The target is a glutaredoxin domain-containing protein: MKVKIYGRTTGCNFCDTAKAICENNSFEMDFIDVVSEGIDGAKLSEICGEPVRQVPQIFVNDEYVPGGCTGFVNGLKEGRWN

The starting antibody Fv, numbered sequentially along its heavy (H:) and light (L:) chains, is: VH: QVQLQESGPGLVKPSETLSLTCTVSGFSITRNAWHWVRQAPGKGLEWLGVINYEGYTNYNTPFTSRLTISVDTSKNQFSLKLSSVTAADTAVYYCARIVYGAFEHWGQGTLVTVSS VL: EIVLTQSPDFQSVTPKEKVTITCRASQSIDDSLHWYQQKPDQSPKLLIKHTSPSDSGIPSRFSGSGSGTDFTLTINSLEAEDAATYYCQQGYELPLTFGQGTKLEIK

Modelled complex:
Amino acid sequence: MKVKIYGRTTGCNFCDTAKAICENNSFEMDFIDVVSEGIDGAKLSEICGEPVRQVPQIFVNDEYVPGGCTGFVNGLKEGRWN
Amino acid sequence: QVQLQESGPGLVKPSETLSLTCTVSGFSITRNAWHWVRQAPGKGLEWLGVINYEGYTNYNTPFTSRLTISVDTSKNQFSLKLSSVTAADTAVYYCARIVYGAFEHWGQGTLVTVSS
Amino acid sequence: EIVLTQSPDFQSVTPKEKVTITCRASQSIDDSLHWYQQKPDQSPKLLIKHTSPSDSGIPSRFSGSGSGTDFTLTINSLEAEDAATYYCQQGYELPLTFGQGTKLEIK
Repeated sequence: MKVKIYGRTTGCNFCDTAKAICENNSFEMDFIDVVSEGIDGAKLSEICGEPVRQVPQIFVNDEYVPGGCTGFVNGLKEGRWN
Repeated sequence: QVQLQESGPGLVKPSETLSLTCTVSGFSITRNAWHWVRQAPGKGLEWLGVINYEGYTNYNTPFTSRLTISVDTSKNQFSLKLSSVTAADTAVYYCARIVYGAFEHWGQGTLVTVSS
Repeated sequence: EIVLTQSPDFQSVTPKEKVTITCRASQSIDDSLHWYQQKPDQSPKLLIKHTSPSDSGIPSRFSGSGSGTDFTLTINSLEAEDAATYYCQQGYELPLTFGQGTKLEIK
């Protein structure tokens, strides 16, 4: 299972949570620091295909998961990517 | 060890284009984001913009119409062009690399003077 | 954009004194505040990242604190080599911004 996380490395508890979930479950993870990569809110919305105002934004197997870390956790609980 | 070195003309005429190149060594340019910062003589630091490994750019608002940042992967270099320069663009220009929001690596800086 | 306001702009100091420089952000930036030291004719040098020291190679007399909007850089027992201009920088969101700088000189 491949997970891509657009997030911040500081000041983002949900980013830390999403990273920890991937590490604890040995998911293949790509973490993209939006500030270092020059990705502002307008660009992040373009990447996600809908208006977004917060990090993290998460893709699983190249598909957008709405709802950030909460959406990711709910999808895992529901077995969405089994 | 990442090393950054600015190069380019030190004197540019008003209304012309300022053009600088940053040579990156010790790391591949295709796996990072690369920033430009400047400092007018006796003044503070001003972030100009960034280009990332996917080619996305983000420019500070005052420069969006004049600034172009680009990458040459074959030379492991990235470049800055600032068009229509005036005396207000006289500054030391730094190329830099951010690690998690902090500027950990800086070039030596190069002074560009805009003068007739 | 996030404005960073440093205080003071300038301070003349005696060696071995404690020096405190403040940086105030126009909105919360959590702990995404970094400090740089710049000596004349040199590039800035990263001194403290993410509010407080975590890097090797920085003298122990430098410390940082704060969160949210109010941050401080402290030099406990200033040395002559610490005469420089100090900048804060936020890494929280784009555009990246710096404080206006604080110049320290030795009396």

Every structure and binding outcome here is a computational prediction, not a measurement.

Q: With the starting design as the reference, what follows from Y to L at position H:56 and I to D at H:98?

A: Computed binding goes down sharply. H:Y56 rested against target K43 and H:I98 against target S36, but the variant cannot be placed reliably. Burying a charge at H:98 may be costly, though the two substitutions are not separated.

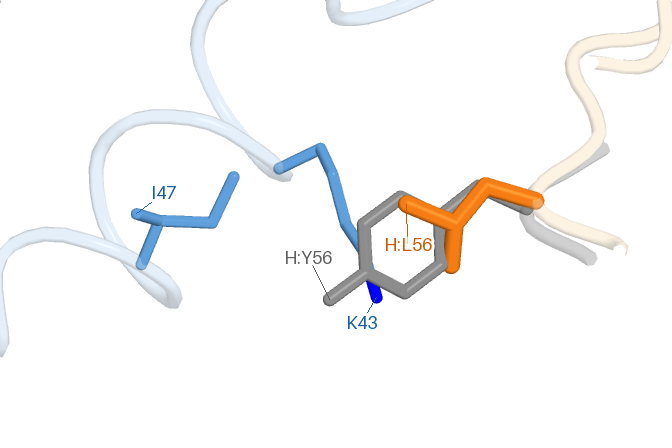
Y to L at H:56, overlaid on the reference pose near target K43 and I47, with the old side chain gray, the new one orange and target residues blue. Only one of the repeated predictions is pictured each time, with dashes for its possible hydrogen bonds; the text follows the consensus of the predictions, so the two can differ.

Q: What about N to S at position H:32 with D to S at L:30?

A: This step is predicted to improve binding and becomes the reference. H:S32 grazes target E37, where asparagine had no lasting contact, while L:30 loosens its contact with target G11. The H:G101 backbone hydrogen bond to target S36 and the L:H50 contact with target T10 disappear, so the contacts do not explain the gain.

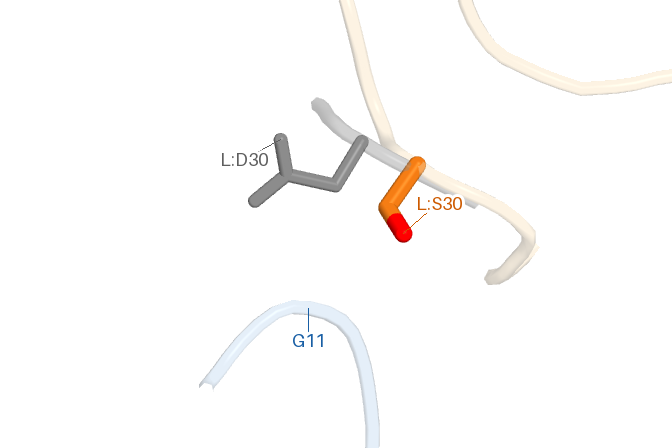
D to S at L:30, beside target G11.

Q: How does N to D at position H:58 fare alongside L to W at L:94?

A: The calculation strongly disfavors the pair and yields no dependable pose. H:N58 hydrogen-bonded to target D40 and the G38 backbone, and L:L94 lay against that same glycine. Aspartate could repel target D40, and tryptophan may not fit.

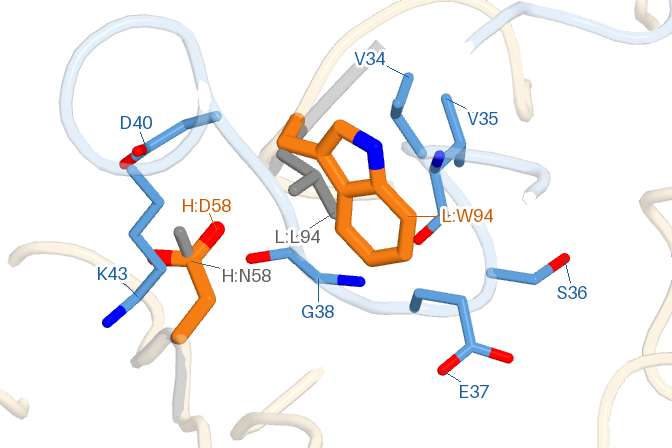
N to D at H:58 and L to W at L:94, overlaid on the reference pose near target G38 and D40.

Q: What is the effect of G to E at position H:101 and S to E at L:52?

A: Predicted affinity decreases. H:E101 replaces glycine's faint contacts with a salt bridge to target R8 and hydrogen bonds to target T9 and T10, while L:52 remains unengaged. However, H:N52 loses its hydrogen bond to the target E37 backbone. The new bonds may not repay that loss and the cost of stripping water from glutamate.

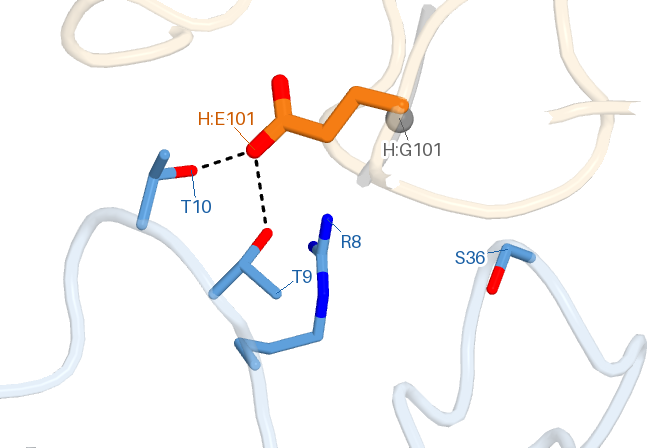
G to E at H:101, with target R8, T9, T10 and S36.

Q: What happens with A to R at position H:33 and Y to T at H:100?

A: Computed binding falls steeply, and no trustworthy pose emerges. H:A33 sat against target E37 and H:Y100 against target T9. Arginine might seem a natural partner for glutamate, but a site suited to alanine may lack room for it.

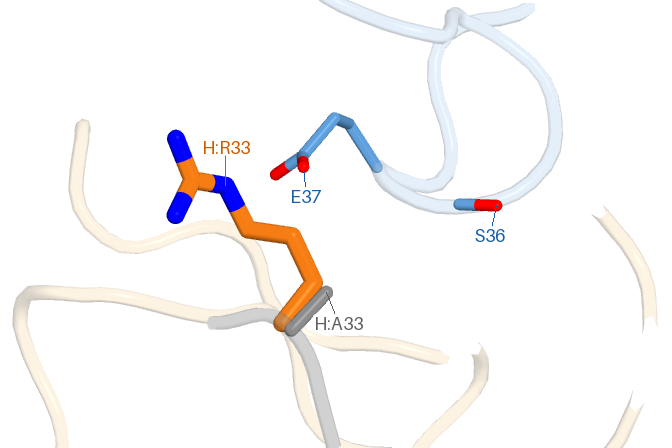
A to R at H:33, near target S36 and E37.

Q: And Y to S at position H:53 with Y to D at H:100?

A: These substitutions are predicted to boost binding, and both enter the reference. H:Y53 only brushed target E37, whereas H:S53 hydrogen-bonds to it through both backbone and side chain. H:D100 keeps the contact with target T9. A small hydrogen-bond donor suits a carboxylate, which plausibly helps, although neither substitution is tested alone.

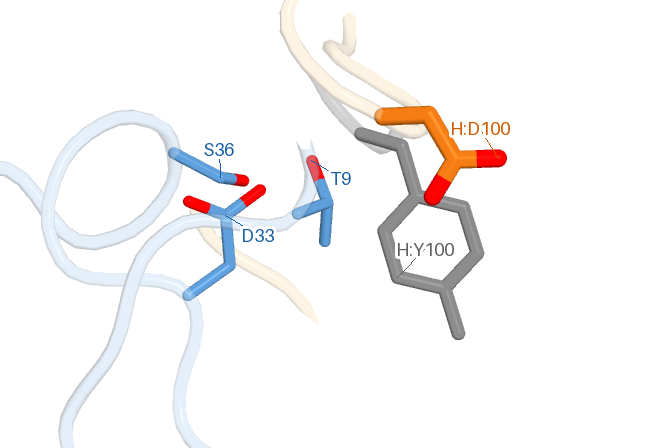
Y to D at H:100, with target T9, D33 and S36.

Q: What comes of A to N at position H:33 and H to M at H:35?

A: Predicted affinity decreases greatly. H:N33 adds hydrogen bonds to target S36 and E37, and further bonds form nearby. Yet methionine cannot reproduce the histidine's bond to the target S36 backbone, H:S53 loses its bonds to target E37, and L:L96 leaves target V35. The particular arrangement of bonds seems to matter more than their abundance.

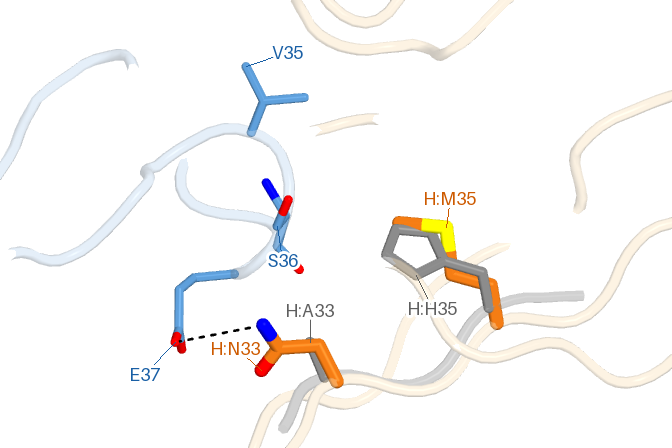
A to N at H:33 and H to M at H:35, with target V35, S36 and E37.

Q: How does the design respond to H to S at position H:35 and S to Y at L:32?

A: The step is predicted to impair binding. L:Y32 keeps a hydrogen bond to target T10 and also reaches target R8 and the T9 and T10 backbone. Meanwhile H:35 loses its bond to target S36, and L:Y92 and L:L96 disengage from target R8 and V35. Serine is probably too short to stand in for histidine.

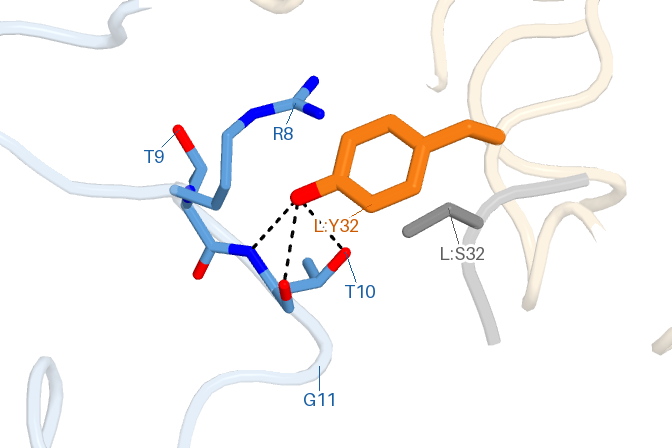
S to Y at L:32, beside target R8 through G11.

Q: What do Y to P at position H:56 and D to S at H:100 do?

A: Computed binding goes down markedly. The tyrosine leaned on target G38 and K43, while proline scarcely reaches the lysine. H:S100 trades steady contact with target T9 for glancing ones. Both sites loosen, and proline may also distort CDR-H2.

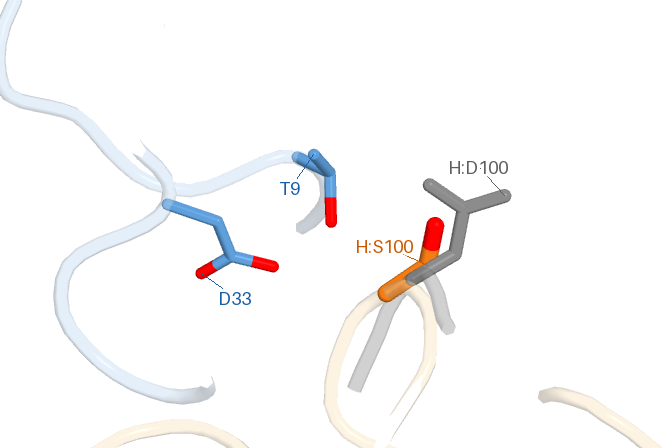
D to S at H:100, with target T9 and D33.

Q: What about Y to R at position H:56 with Y to L at L:92?

A: The pair is heavily disfavored by the calculation, which finds no reliable placement. H:Y56 lay against target K43 and L:Y92 against target R8. Aromatic rings suit such long cationic side chains, whereas arginine could repel them and leucine offers no flat face.

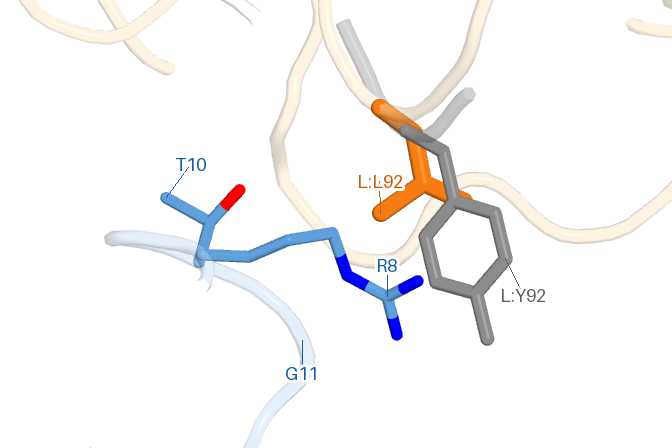
Y to L at L:92, with target R8, T10 and G11.

Q: What results from V to Y at position H:50 and D to Q at L:31?

A: Predicted affinity drops substantially, leaving the pose uncertain. H:V50 skimmed target S36 and G38, and L:D31 hydrogen-bonded to the target G11 backbone. A light contact need not mean spare room, so tyrosine may crowd the interface; glutamine may also forfeit the backbone bond.

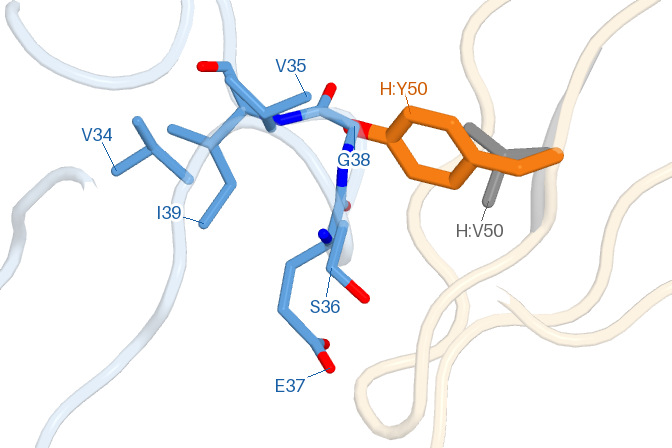
V to Y at H:50, overlaid on the reference pose beside target V34 through I39.

Q: How do I to L at position H:98 and L to E at L:94 fare?

A: They are predicted to diminish binding severely, with no credible pose. H:I98 met target S36, and L:L94 covered target G38, I39 and D40. Glutamate would put like charge beside that aspartate, a likely penalty, though the altered branching at H:98 could also matter.

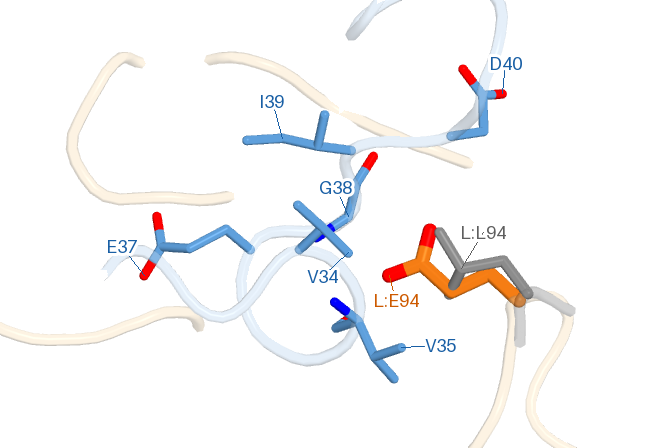
L to E at L:94, overlaid on the reference pose near target G38, I39 and D40.

Q: What follows from N to G at position H:52 and G to N at L:91?

A: Computed binding is essentially unchanged, and the reference stays. H:52 gives up its hydrogen bond to the target E37 backbone, and light-chain contacts with target V35 and D40 lapse. In exchange, L:N91 bonds to target S36, while H:E54 forms a salt bridge with target K4 and a hydrogen bond with target Y6. Gains and losses appear to cancel.

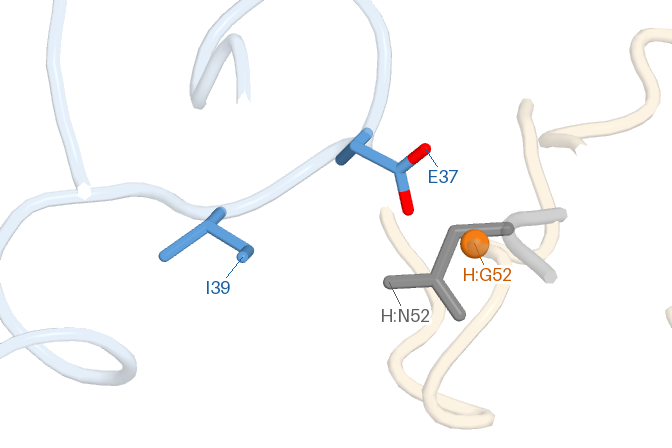
N to G at H:52, with target E37 and I39.

Q: What happens with Y to W at position L:92 and L to W at L:96?

A: Predicted affinity decreases sharply. The tryptophans retain contact with target R8 and V35, and L:W92 adds a backbone hydrogen bond. Elsewhere, H:H35 loses its bond to target S36, and H:N58 and L:L94 fit less closely around target G38 and D40. The added bulk may shift the target.

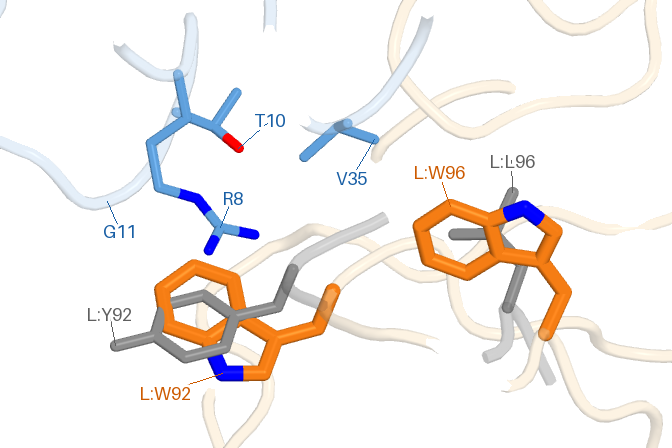
Y to W at L:92 and L to W at L:96, with target R8, T10, G11 and V35.

Q: What is the effect of A to Y at position H:33 and L to V at L:94?

A: The calculation strongly disfavors this step and settles on no clear pose. Tyrosine may overfill the space where H:A33 met target E37, and the shorter valine may not span target G38 to D40 as leucine did.

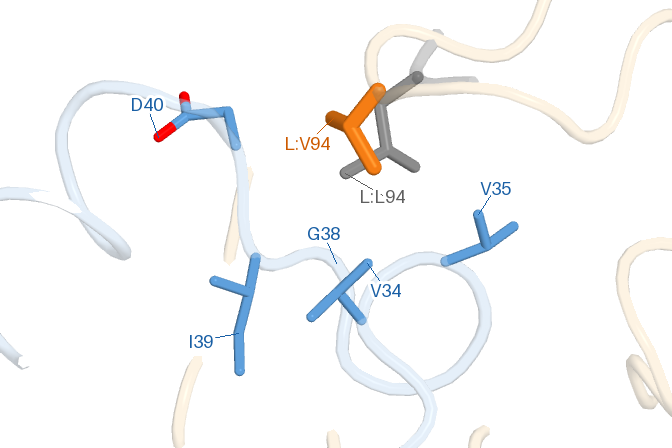
L to V at L:94, near target G38, I39 and D40.

The best design carries N to S at H:32, Y to S at H:53, Y to D at H:100 and D to S at L:30. Its computed binding is far above the start's, with moderate confidence in the modelled interface.

Its sequence is: VH: QVQLQESGPGLVKPSETLSLTCTVSGFSITRSAWHWVRQAPGKGLEWLGVINSEGYTNYNTPFTSRLTISVDTSKNQFSLKLSSVTAADTAVYYCARIVDGAFEHWGQGTLVTVSS VL: EIVLTQSPDFQSVTPKEKVTITCRASQSISDSLHWYQQKPDQSPKLLIKHTSPSDSGIPSRFSGSGSGTDFTLTINSLEAEDAATYYCQQGYELPLTFGQGTKLEIK

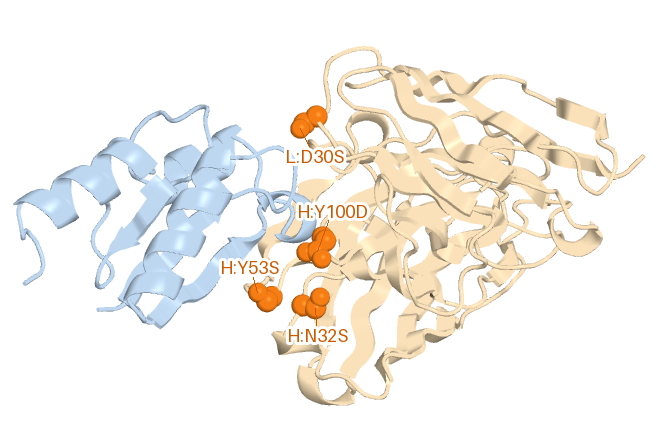
The final complex, with the target pale blue, the binder pale orange and the substituted side chains as orange spheres.

The predictions favor a close polar fit around target S36 to D40. H:H35 and H:N58 supply hydrogen bonds to the target backbone, while small H:A33 and hydrogen-bonding H:S53 meet target E37. H:N52 also bonds there, but appears replaceable when other contacts compensate. Aliphatic H:I98, L:L94 and L:L96 line this stretch and neighboring target V35, and aromatic H:Y56 and L:Y92 face target K43 and R8. Polar H:D100, L:S32 and L:D31 hold the target loop from T9 to G11.

Because substitutions come in pairs, preferences at single positions remain inferences. The predictions argue against extra bulk at H:33, H:50, L:94 or L:96, against acidic side chains at H:98 or beside target D40, and against replacing H:H35 or H:Y56. They also give no advantage to the variants that add hydrogen bonds while breaking existing ones to target S36 or E37.